The starting design was a 68-residue minibinder modelled against a YwqJ-like deaminase from Actinomycetes. Its first and third helices lay against the target, and a short strand paired with the target's strands. All structures and outcomes here were computed, not measured, so experiments might show different effects on binding.

Target sequence: MITREEAQRFAEQWVARGAPPGAALRAAVHEFDLGYVVWPQDPPGAPPLLGAGRGVIDKETGELSVFPSVPVDVVVEQYRQRRAQNPPPPRTFDPAAELRRDLRRKAAPATVAHLTVGGRLLRVRSKKGDGELNHHPLVREFLEALPVEYRERGYDRCAEAVALSDALHEEDARRRAAGLPPITLEEARTGFFRGANVVTYRVREPGDPVGGQDGPPCLSCLLLLRHFGFELSLPQEG

Starting binder: MSLREKIRRYLAAPLFRIGGGRGAAEEAAKLPRKDPDFPVTPEELRLQREVQREMDEVLDEMERERAR

In silico complex, binder last:
Amino acid sequence: MITREEAQRFAEQWVARGAPPGAALRAAVHEFDLGYVVWPQDPPGAPPLLGAGRGVIDKETGELSVFPSVPVDVVVEQYRQRRAQNPPPPRTFDPAAELRRDLRRKAAPATVAHLTVGGRLLRVRSKKGDGELNHHPLVREFLEALPVEYRERGYDRCAEAVALSDALHEEDARRRAAGLPPITLEEARTGFFRGANVVTYRVREPGDPVGGQDGPPCLSCLLLLRHFGFELSLPQEG
Amino acid sequence: MSLREKIRRYLAAPLFRIGGGRGAAEEAAKLPRKDPDFPVTPEELRLQREVQREMDEVLDEMERERAR
Repeated sequence: MITREEAQRFAEQWVARGAPPGAALRAAVHEFDLGYVVWPQDPPGAPPLLGAGRGVIDKETGELSVFPSVPVDVVVEQYRQRRAQNPPPPRTFDPAAELRRDLRRKAAPATVAHLTVGGRLLRVRSKKGDGELNHHPLVREFLEALPVEYRERGYDRCAEAVALSDALHEEDARRRAAGLPPITLEEARTGFFRGANVVTYRVREPGDPVGGQDGPPCLSCLLLLRHFGFELSLPQEG
Repeated sequence: MSLREKIRRYLAAPLFRIGGGRGAAEEAAKLPRKDPDFPVTPEELRLQREVQREMDEVLDEMERERAR
């Protein structure tokens, strides 16, 4: 189980990631039977942090959940009800390791890309974590060449990159079956992705106030999309 | 203003959209604009074209560096 000392350390990390630049926020921790409610503590003499939200660290699983800025006792009761309705999977061997992985994932919210290409719809999720990406060569080569000043955090794991890579892998599989050479960049830009559309959303997590909203692509992903011939557009219009 | 800042402003537009593939902006420009709840302004269209031009400049520089 996660100890109170471990929860304090993880809460400090979680709060620090949400803090404005230059702010030294501390974390408040309230223990209850299933876990710990955590939130950023107001600095002395500073105005309260409105809308900061609450986190819940589950003692047994290490899961971090986000709740609105309601009173702590309300968060506890809501978490008990959610836990009762959605029992955790079998016992977690190392909940502290799971919490570290979860904090890494939640630093860049999970996103889903809907890519329409060739009359087909691909739905892909961002690939958070340290796992192998296996990007299509055209995607991998671009991302490796991207200058550091244009690299956002997790730029090679975003849903847009995964969507483009998966679509190109599928096309190469089709070409191989037909005895054709792999797709070239020019074929991708001018033919395969012609008329294609991509939309990205944030995944709704329990207690995430921004879940299900449009997730705007970062600079890295916009450059990648433009490299494959996608155009920026505002909603049209009659 | 930097490209990063321009992109942040473009994405802050209440009715933004990403994608449409090559030629999508050209086809959209052929349609007459109606005034829906949130019509696109000429300033927003100018920002869109400026951002795309600047991204193309970045991509062109990357290609020149690769060729060295």

Residues numbered above 68 belong to the target, and all others named here to the binder. On the first helix, Leu3 and Ile7 rested on the target's Leu219, while Arg4 formed a salt bridge with Glu152. The strand, Arg17 to Gly20, made backbone hydrogen bonds with Ser233, Glu231 and Ala196. The third helix ran from Gln48, beside Leu232, to Met62, beside Phe142. Each step edited the template, meaning the best design up to that point.

The first step changed Arg4 to Thr, Gln48 to Arg and Met55 to Arg. Arg4 had paired with Glu152, Gln48 had hydrogen-bonded to the backbone of Leu232 and Leu234, and Met55 had sat among Leu222, Leu223, Arg226 and Leu232. The variant was predicted to bind far more weakly and was dropped. It had no reliable placement on the target. Losing a salt bridge while putting charge among leucines could explain this, though the edits were not separated.

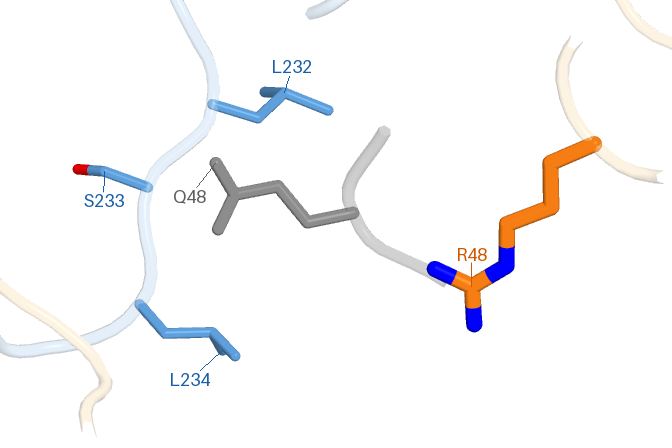
Gln48 to Arg, laid onto the template's pose near Leu232, Ser233 and Leu234, with the old side chain gray, the new one orange and target residues blue. Each close-up shows one of several predicted models, with close polar atoms joined by dashes; the description keeps to bonds found in a majority of the models.

Next came Tyr10 to Val and Leu15 to Asn. Tyr10 had touched Leu232 and Leu234 and hydrogen-bonded to the Ser233 backbone, while Leu15, in a loop, had leaned on Pro235. This design was predicted to bind far more tightly and became the template. Val10 still touched Leu232, and Asn15 kept Pro235. Leu11 and Phe16 now reached Leu232 as well, and Ile18 gained backbone pairing with Val198. A smaller residue at position 10 may have let its neighbours settle closer, but neither edit was tested alone.

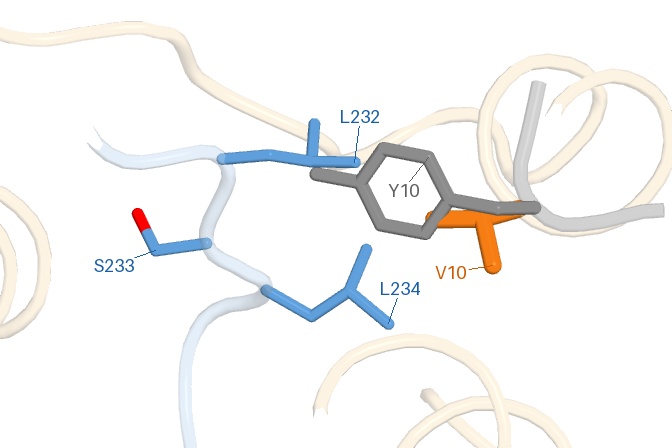
Tyr10 to Val beside the target's Leu232, Ser233 and Leu234.

The third step combined Arg17 to Ala, Gly20 to Tyr and Gln48 to Arg. Arg17 had paired through its backbone with Ser233, Gly20 with Gly195 and Ala196, and Gln48 had hydrogen-bonded to the Leu232 backbone. Predicted binding was far weaker, and the template stood. The binder shifted, leaving Ala17 only grazing Leu232, Tyr20 grazing Asn197, and Arg48 grazing Leu232 and Ser233. A ring in place of glycine may have obstructed strand pairing, and arginine may have been too long to replace glutamine.

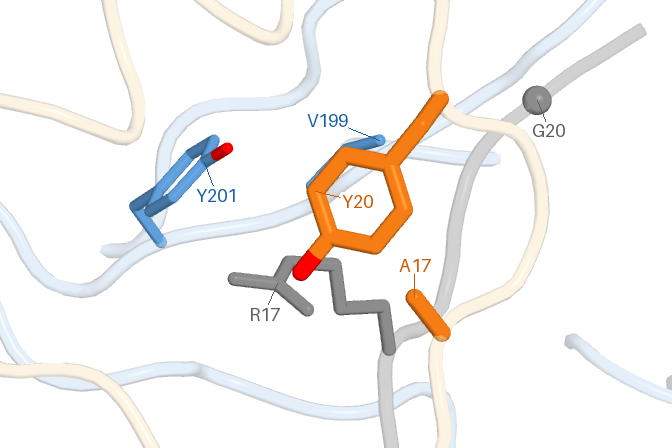
Gly20 to Tyr and Arg17 to Ala near the target's Val199 and Tyr201, with the old binder laid onto the new pose.

The fourth step changed only Phe38 to Val, at a loop position with no consistent target contact. The variant was predicted to bind about as tightly as the template and was not adopted. Valine made no lasting contact either, which probably explains the indifference.

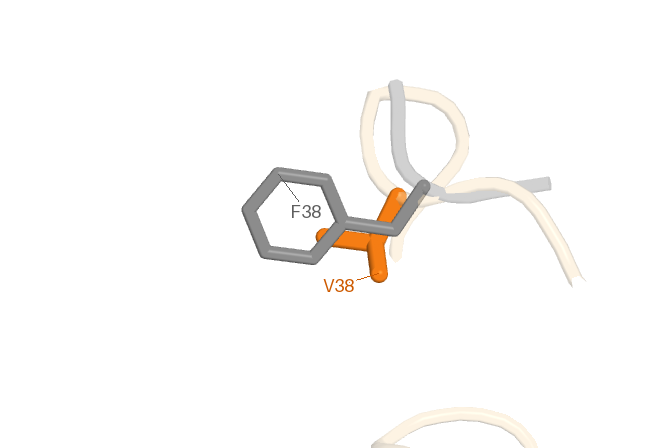
Phe38 to Val, with the old binder laid onto the new pose and no target residue close enough to draw.

Ile7 to Trp followed, where the isoleucine had packed against Leu219 and Leu222. This variant was predicted to bind far more weakly and was set aside. Trp7 kept both contacts, added Pro217 and Leu232, and hydrogen-bonded to the Pro217 backbone. However, Val10 lost Leu232, and Leu11 lost both Pro217 and Leu232. The large indole apparently gained its contacts by crowding out its neighbours.

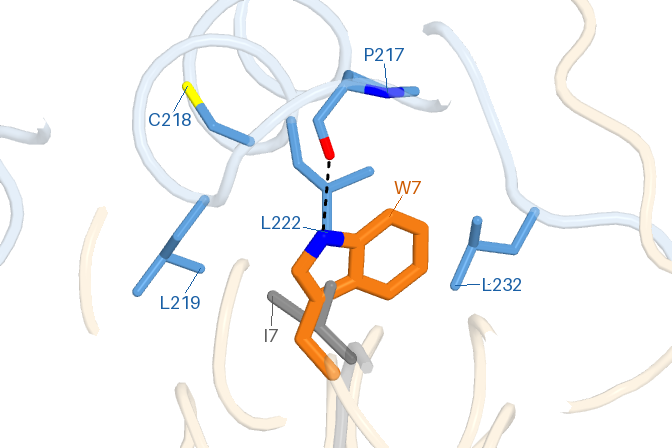
Ile7 to Trp among the target's Pro217, Leu219, Leu222 and Leu232.

The sixth step paired Gly19 to Tyr with Arg22 to Lys. Gly19 had bonded backbone to backbone with Glu231, and Arg22 had only brushed Arg194. The pair was predicted to bind more weakly, so the template was unchanged. Tyr19 kept the backbone bond and lay against Asn197, while Lys22 stayed marginal. Ile18 picked up Leu232 as Val10 and Leu11 lost it, suggesting a less favorable seating of the first helix, for which either edit could be responsible.

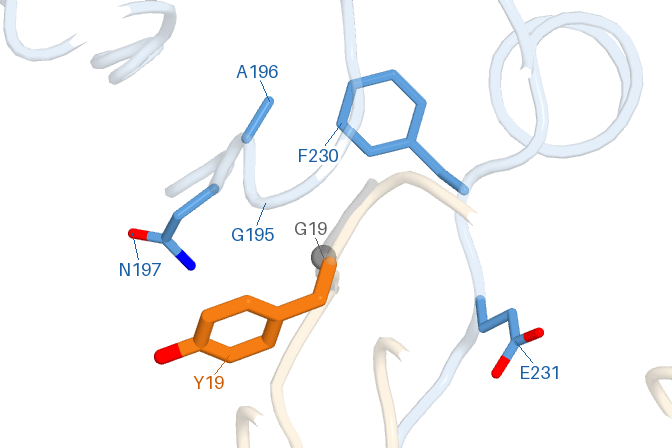
Gly19 to Tyr near the target's Ala196, Asn197, Phe230 and Glu231.

Ile7 to Ala, Phe16 to Tyr and Phe38 to Val came together. Ile7 had touched Leu219 and Leu222, Phe16 had touched Pro216 and Leu232, and Phe38 had no regular partner. The result was predicted to bind more tightly, and all three edits entered the template. Tyr16 kept the ring's contacts and added a hydrogen bond to Asp214. Ala7 hardly reached Leu222, which Leu11 now contacted, and Val38 stayed off the interface. The new hydroxyl, well suited to an aspartate, and reduced bulk at position 7 are both plausible causes. Val38 had made no clear difference alone.

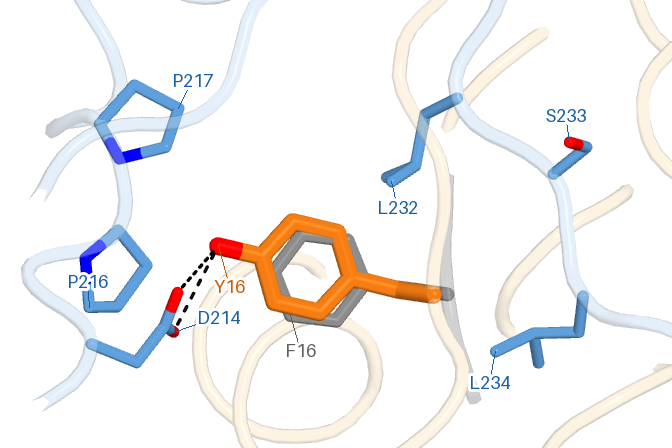
Phe16 to Tyr near the target's Asp214, Pro216, Pro217 and Leu232.

The eighth step changed Gly21 to Glu and Asp56 to Trp. Gly21, just past the strand, had made a backbone hydrogen bond with Gly229, and Asp56 had formed a salt bridge with Arg226. Binding was predicted to be far weaker, and both edits were discarded. No dependable arrangement of the complex emerged. Tryptophan cannot supply aspartate's charge, and glutamate may have resisted a loop shape that glycine allowed.

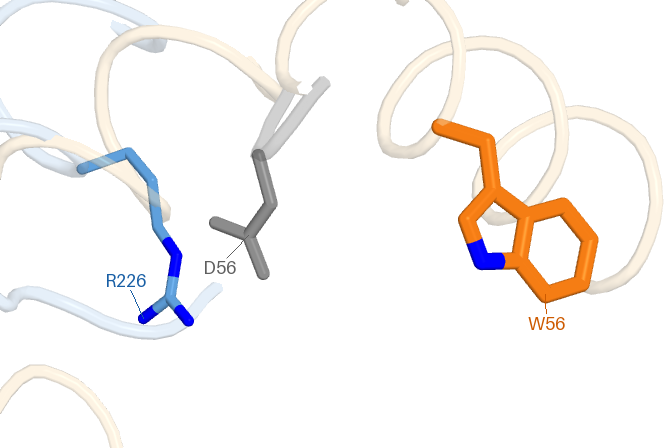
Asp56 to Trp beside the target's Arg226, with the variant laid onto the template's pose.

Then came Asn15 to Met and Leu59 to Lys. Asn15 had rested on Pro235, and Leu59, on the third helix, against Phe142, Arg226 and His227. The variant was predicted to bind far more weakly and was not kept. Met15 still touched Pro235, but Lys59 gave up the leucine's packing and sat close to the target's Arg189. Lost hydrophobic contact and repulsion between positive charges probably outweighed a new salt bridge from Lys34 to Asp214.

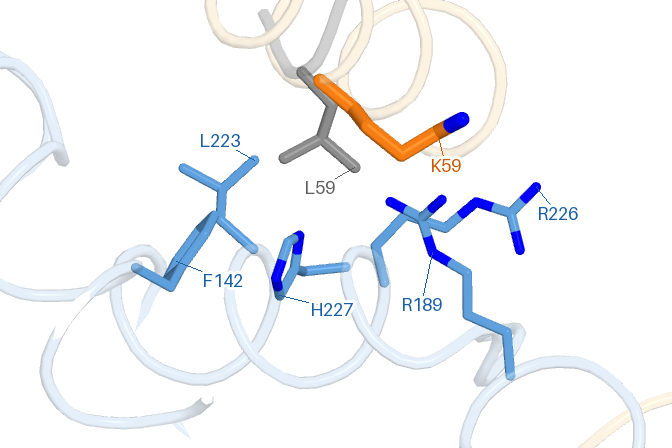
Leu59 to Lys among the target's Phe142, Arg189, Arg226 and His227.

The tenth step was Gly19 to Arg alone, at the strand position paired with Glu231. It was predicted to bind more tightly and became the template. Arg19 preserved that pairing and both packed against and hydrogen-bonded to Asn197. The backbones of Gly23 and Ala24 gained hydrogen bonds to Glu231, and Tyr16 reached Pro217. Tyrosine here had also touched Asn197 but without a hydrogen bond, so arginine's flexible reach and polar tip may have made the difference.

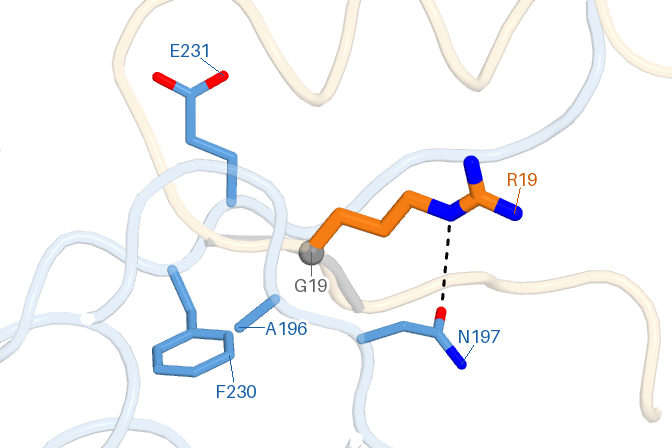
Gly19 to Arg near the target's Ala196, Asn197, Phe230 and Glu231.

Ala25 to Pro was then combined with Met55 to Ile. Ala25, in the second helix, had touched Glu231 and Ser233 and bonded to Glu231 through its backbone. Met55 had lain against Leu222, Leu223 and Arg226. Predicted binding weakened, and the template stayed. Ile55 kept the same partners, whereas Pro25 had no stable contact, and the bonds from Arg19 to Asn197 and Gly23 to Glu231 disappeared. Proline lacks a backbone hydrogen to donate, making it the likelier cause, although isoleucine may have contributed.

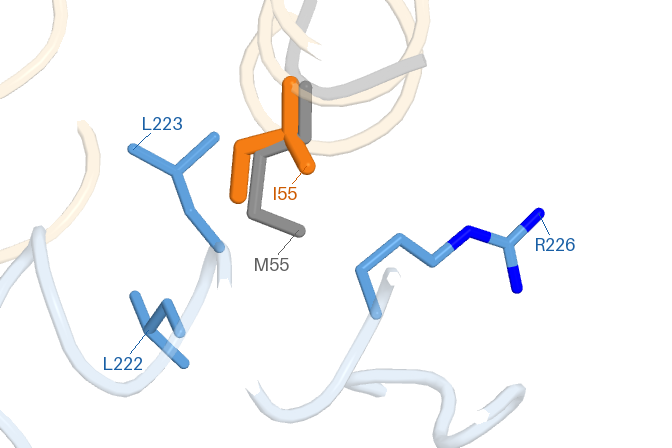
Met55 to Ile against the target's Leu222, Leu223 and Arg226.

The twelfth step changed Ala29 to His, where the alanine had touched Gln236 and shared a backbone hydrogen bond with it. This variant was predicted to bind more weakly and was dropped. His29 found no steady partner, and Arg19 and Gly23 again lost their bonds to Asn197 and Glu231. The ring may have been too bulky for the second helix's close approach to the target.

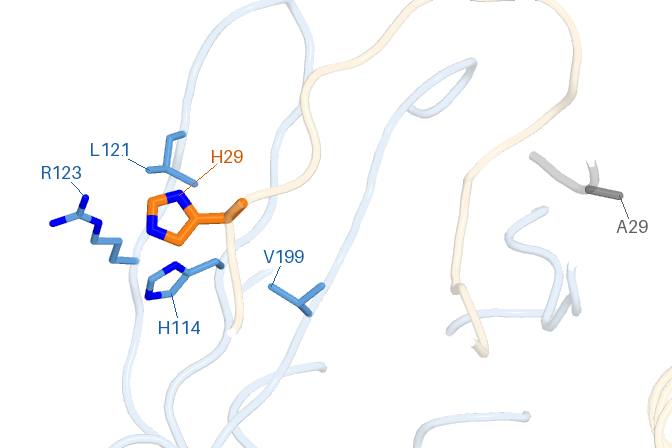
Ala29 to His near the target's His114, Leu121, Arg123 and Val199, with the old binder laid onto the new pose.

Ala25 to Asn, Glu44 to Val and Met62 to Leu followed. Ala25 had sat against Glu231 and Ser233, Glu44 had skimmed Leu234, and Met62 had spanned Phe142, Ala145, Leu146 and Pro147. The combination was predicted to bind more weakly and was not carried forward. Asn25 only brushed Thr116 and Gly195, Val44 remained peripheral, and Leu62 kept just Phe142 and Pro147. Gly23 and Ala24 also let go of Glu231. Either a displaced second helix or leucine's shorter reach could account for the loss.

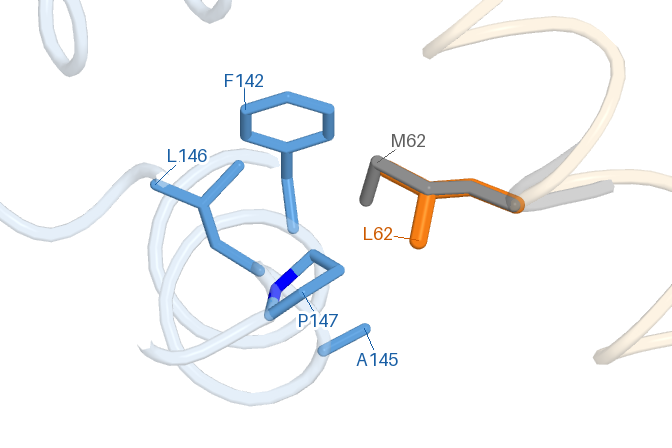
Met62 to Leu beside the target's Phe142, Ala145, Leu146 and Pro147.

The fourteenth step changed Leu3 to Met and Leu31 to Tyr. Leu3 had rested on Leu219, and Leu31, in a loop, had scarcely met Pro235. Weaker binding was predicted, leaving the template in place. Met3 kept Leu219 and added Tyr150, but Tyr31 made no consistent contact, and Ala25 lost its hold on Glu231. That disturbance may have cost more than the methionine added, though the contacts do not show which edit caused it.

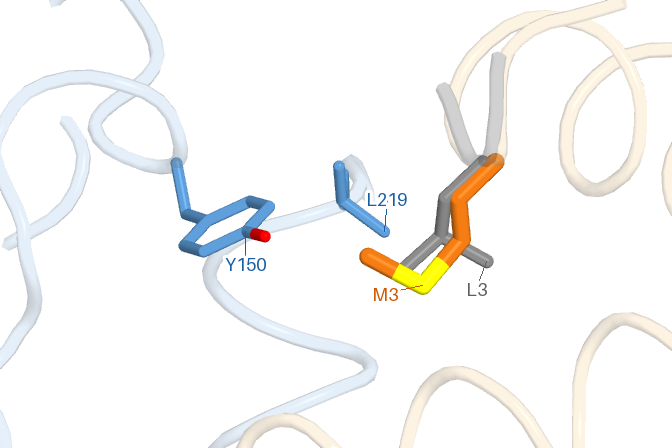
Leu3 to Met beside the target's Tyr150 and Leu219.

Next were Arg19 to Thr, Ala24 to Lys and Leu59 to Phe. Arg19 had hydrogen-bonded to Asn197, the Ala24 backbone to Glu231, and Leu59 had touched Phe142, Arg226 and His227. The variant was predicted to bind far more weakly and was discarded. Thr19 kept its strand pairing but touched Asn197 without a hydrogen bond, Lys24 merely grazed Gly195, and positions 23 to 25 lost their bonds to Glu231. Phe59 retained the leucine's partners and added Leu223, so the lost polar contacts seem the likelier explanation.

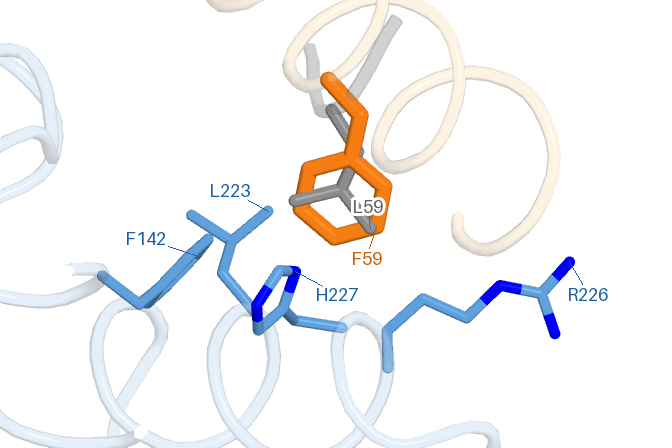
Leu59 to Phe among the target's Phe142, Leu223, Arg226 and His227.

The sixteenth step combined Arg17 to Gln, Ile18 to Leu and Gln52 to Lys. Arg17 had paired with Ser233, Ile18 had nestled among Val198, Pro217, Leu225 and Phe230, and Gln52 had hydrogen-bonded to the Leu232 backbone. This design was predicted to bind more weakly and was not adopted. Both strand residues kept their backbone pairing, though Leu18 traded Phe230 for Leu232. Lys52 lost the glutamine's bond and formed a salt bridge with Glu231, but also lay near Arg226. Repulsion there, or the altered fit at position 18, may have outweighed the new bridge.

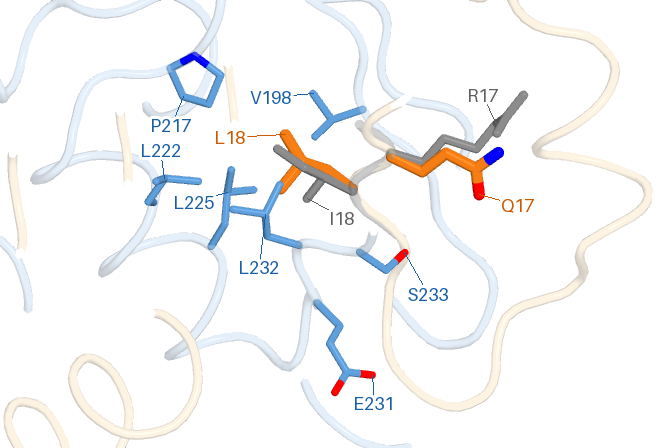
Ile18 to Leu and Arg17 to Gln near the target's Val198, Pro217, Leu225, Leu232 and Ser233.

The best design was therefore the template from the tenth step, carrying Ile7 to Ala, Tyr10 to Val, Leu15 to Asn, Phe16 to Tyr, Gly19 to Arg and Phe38 to Val. It was predicted to bind far more tightly than the start, with a confidently modelled interface.

Final binder: MSLREKARRVLAAPNYRIRGGRGAAEEAAKLPRKDPDVPVTPEELRLQREVQREMDEVLDEMERERAR

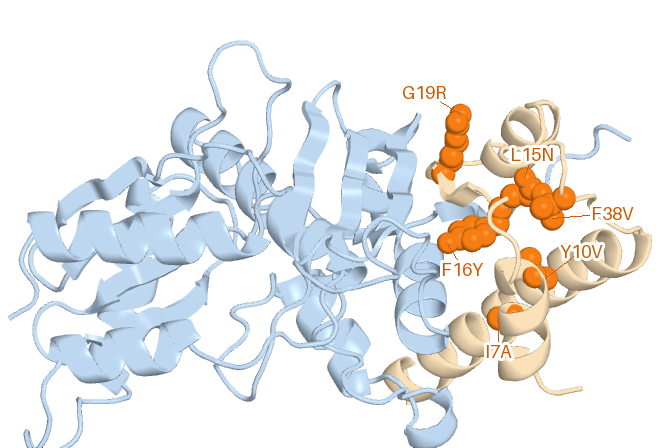
The whole final complex, with the target pale blue, the binder pale orange and side chains that differ from the start as orange spheres.

Overall, the predictions favored a paired strand supported by closely fitted helices. In and around the strand, that meant Tyr16 to bond with Asp214, hydrophobic Ile18 against Val198 and Leu225, long polar Arg19 at Asn197, and glycines at 20 and 21. The first helix did best with small side chains at 7 and 10, and the second with alanines at 24, 25 and 29, close to Glu231 and Gln236. Along the third helix, the best design kept glutamines at 48 and 52 for the Leu232 backbone, Asp56 opposite Arg226, and hydrophobic Met55, Leu59 and Met62.

The predictions disfavored bulky rings at 7 and 29, each tested alone. Variants with positive charge at 48, 52, 55 or 59, larger residues at 20 or 21, or proline at 25 also fared worse, though those edits came in combinations and their separate costs remain uncertain. Extra contacts at an edited residue were a poor guide whenever its neighbours lost theirs.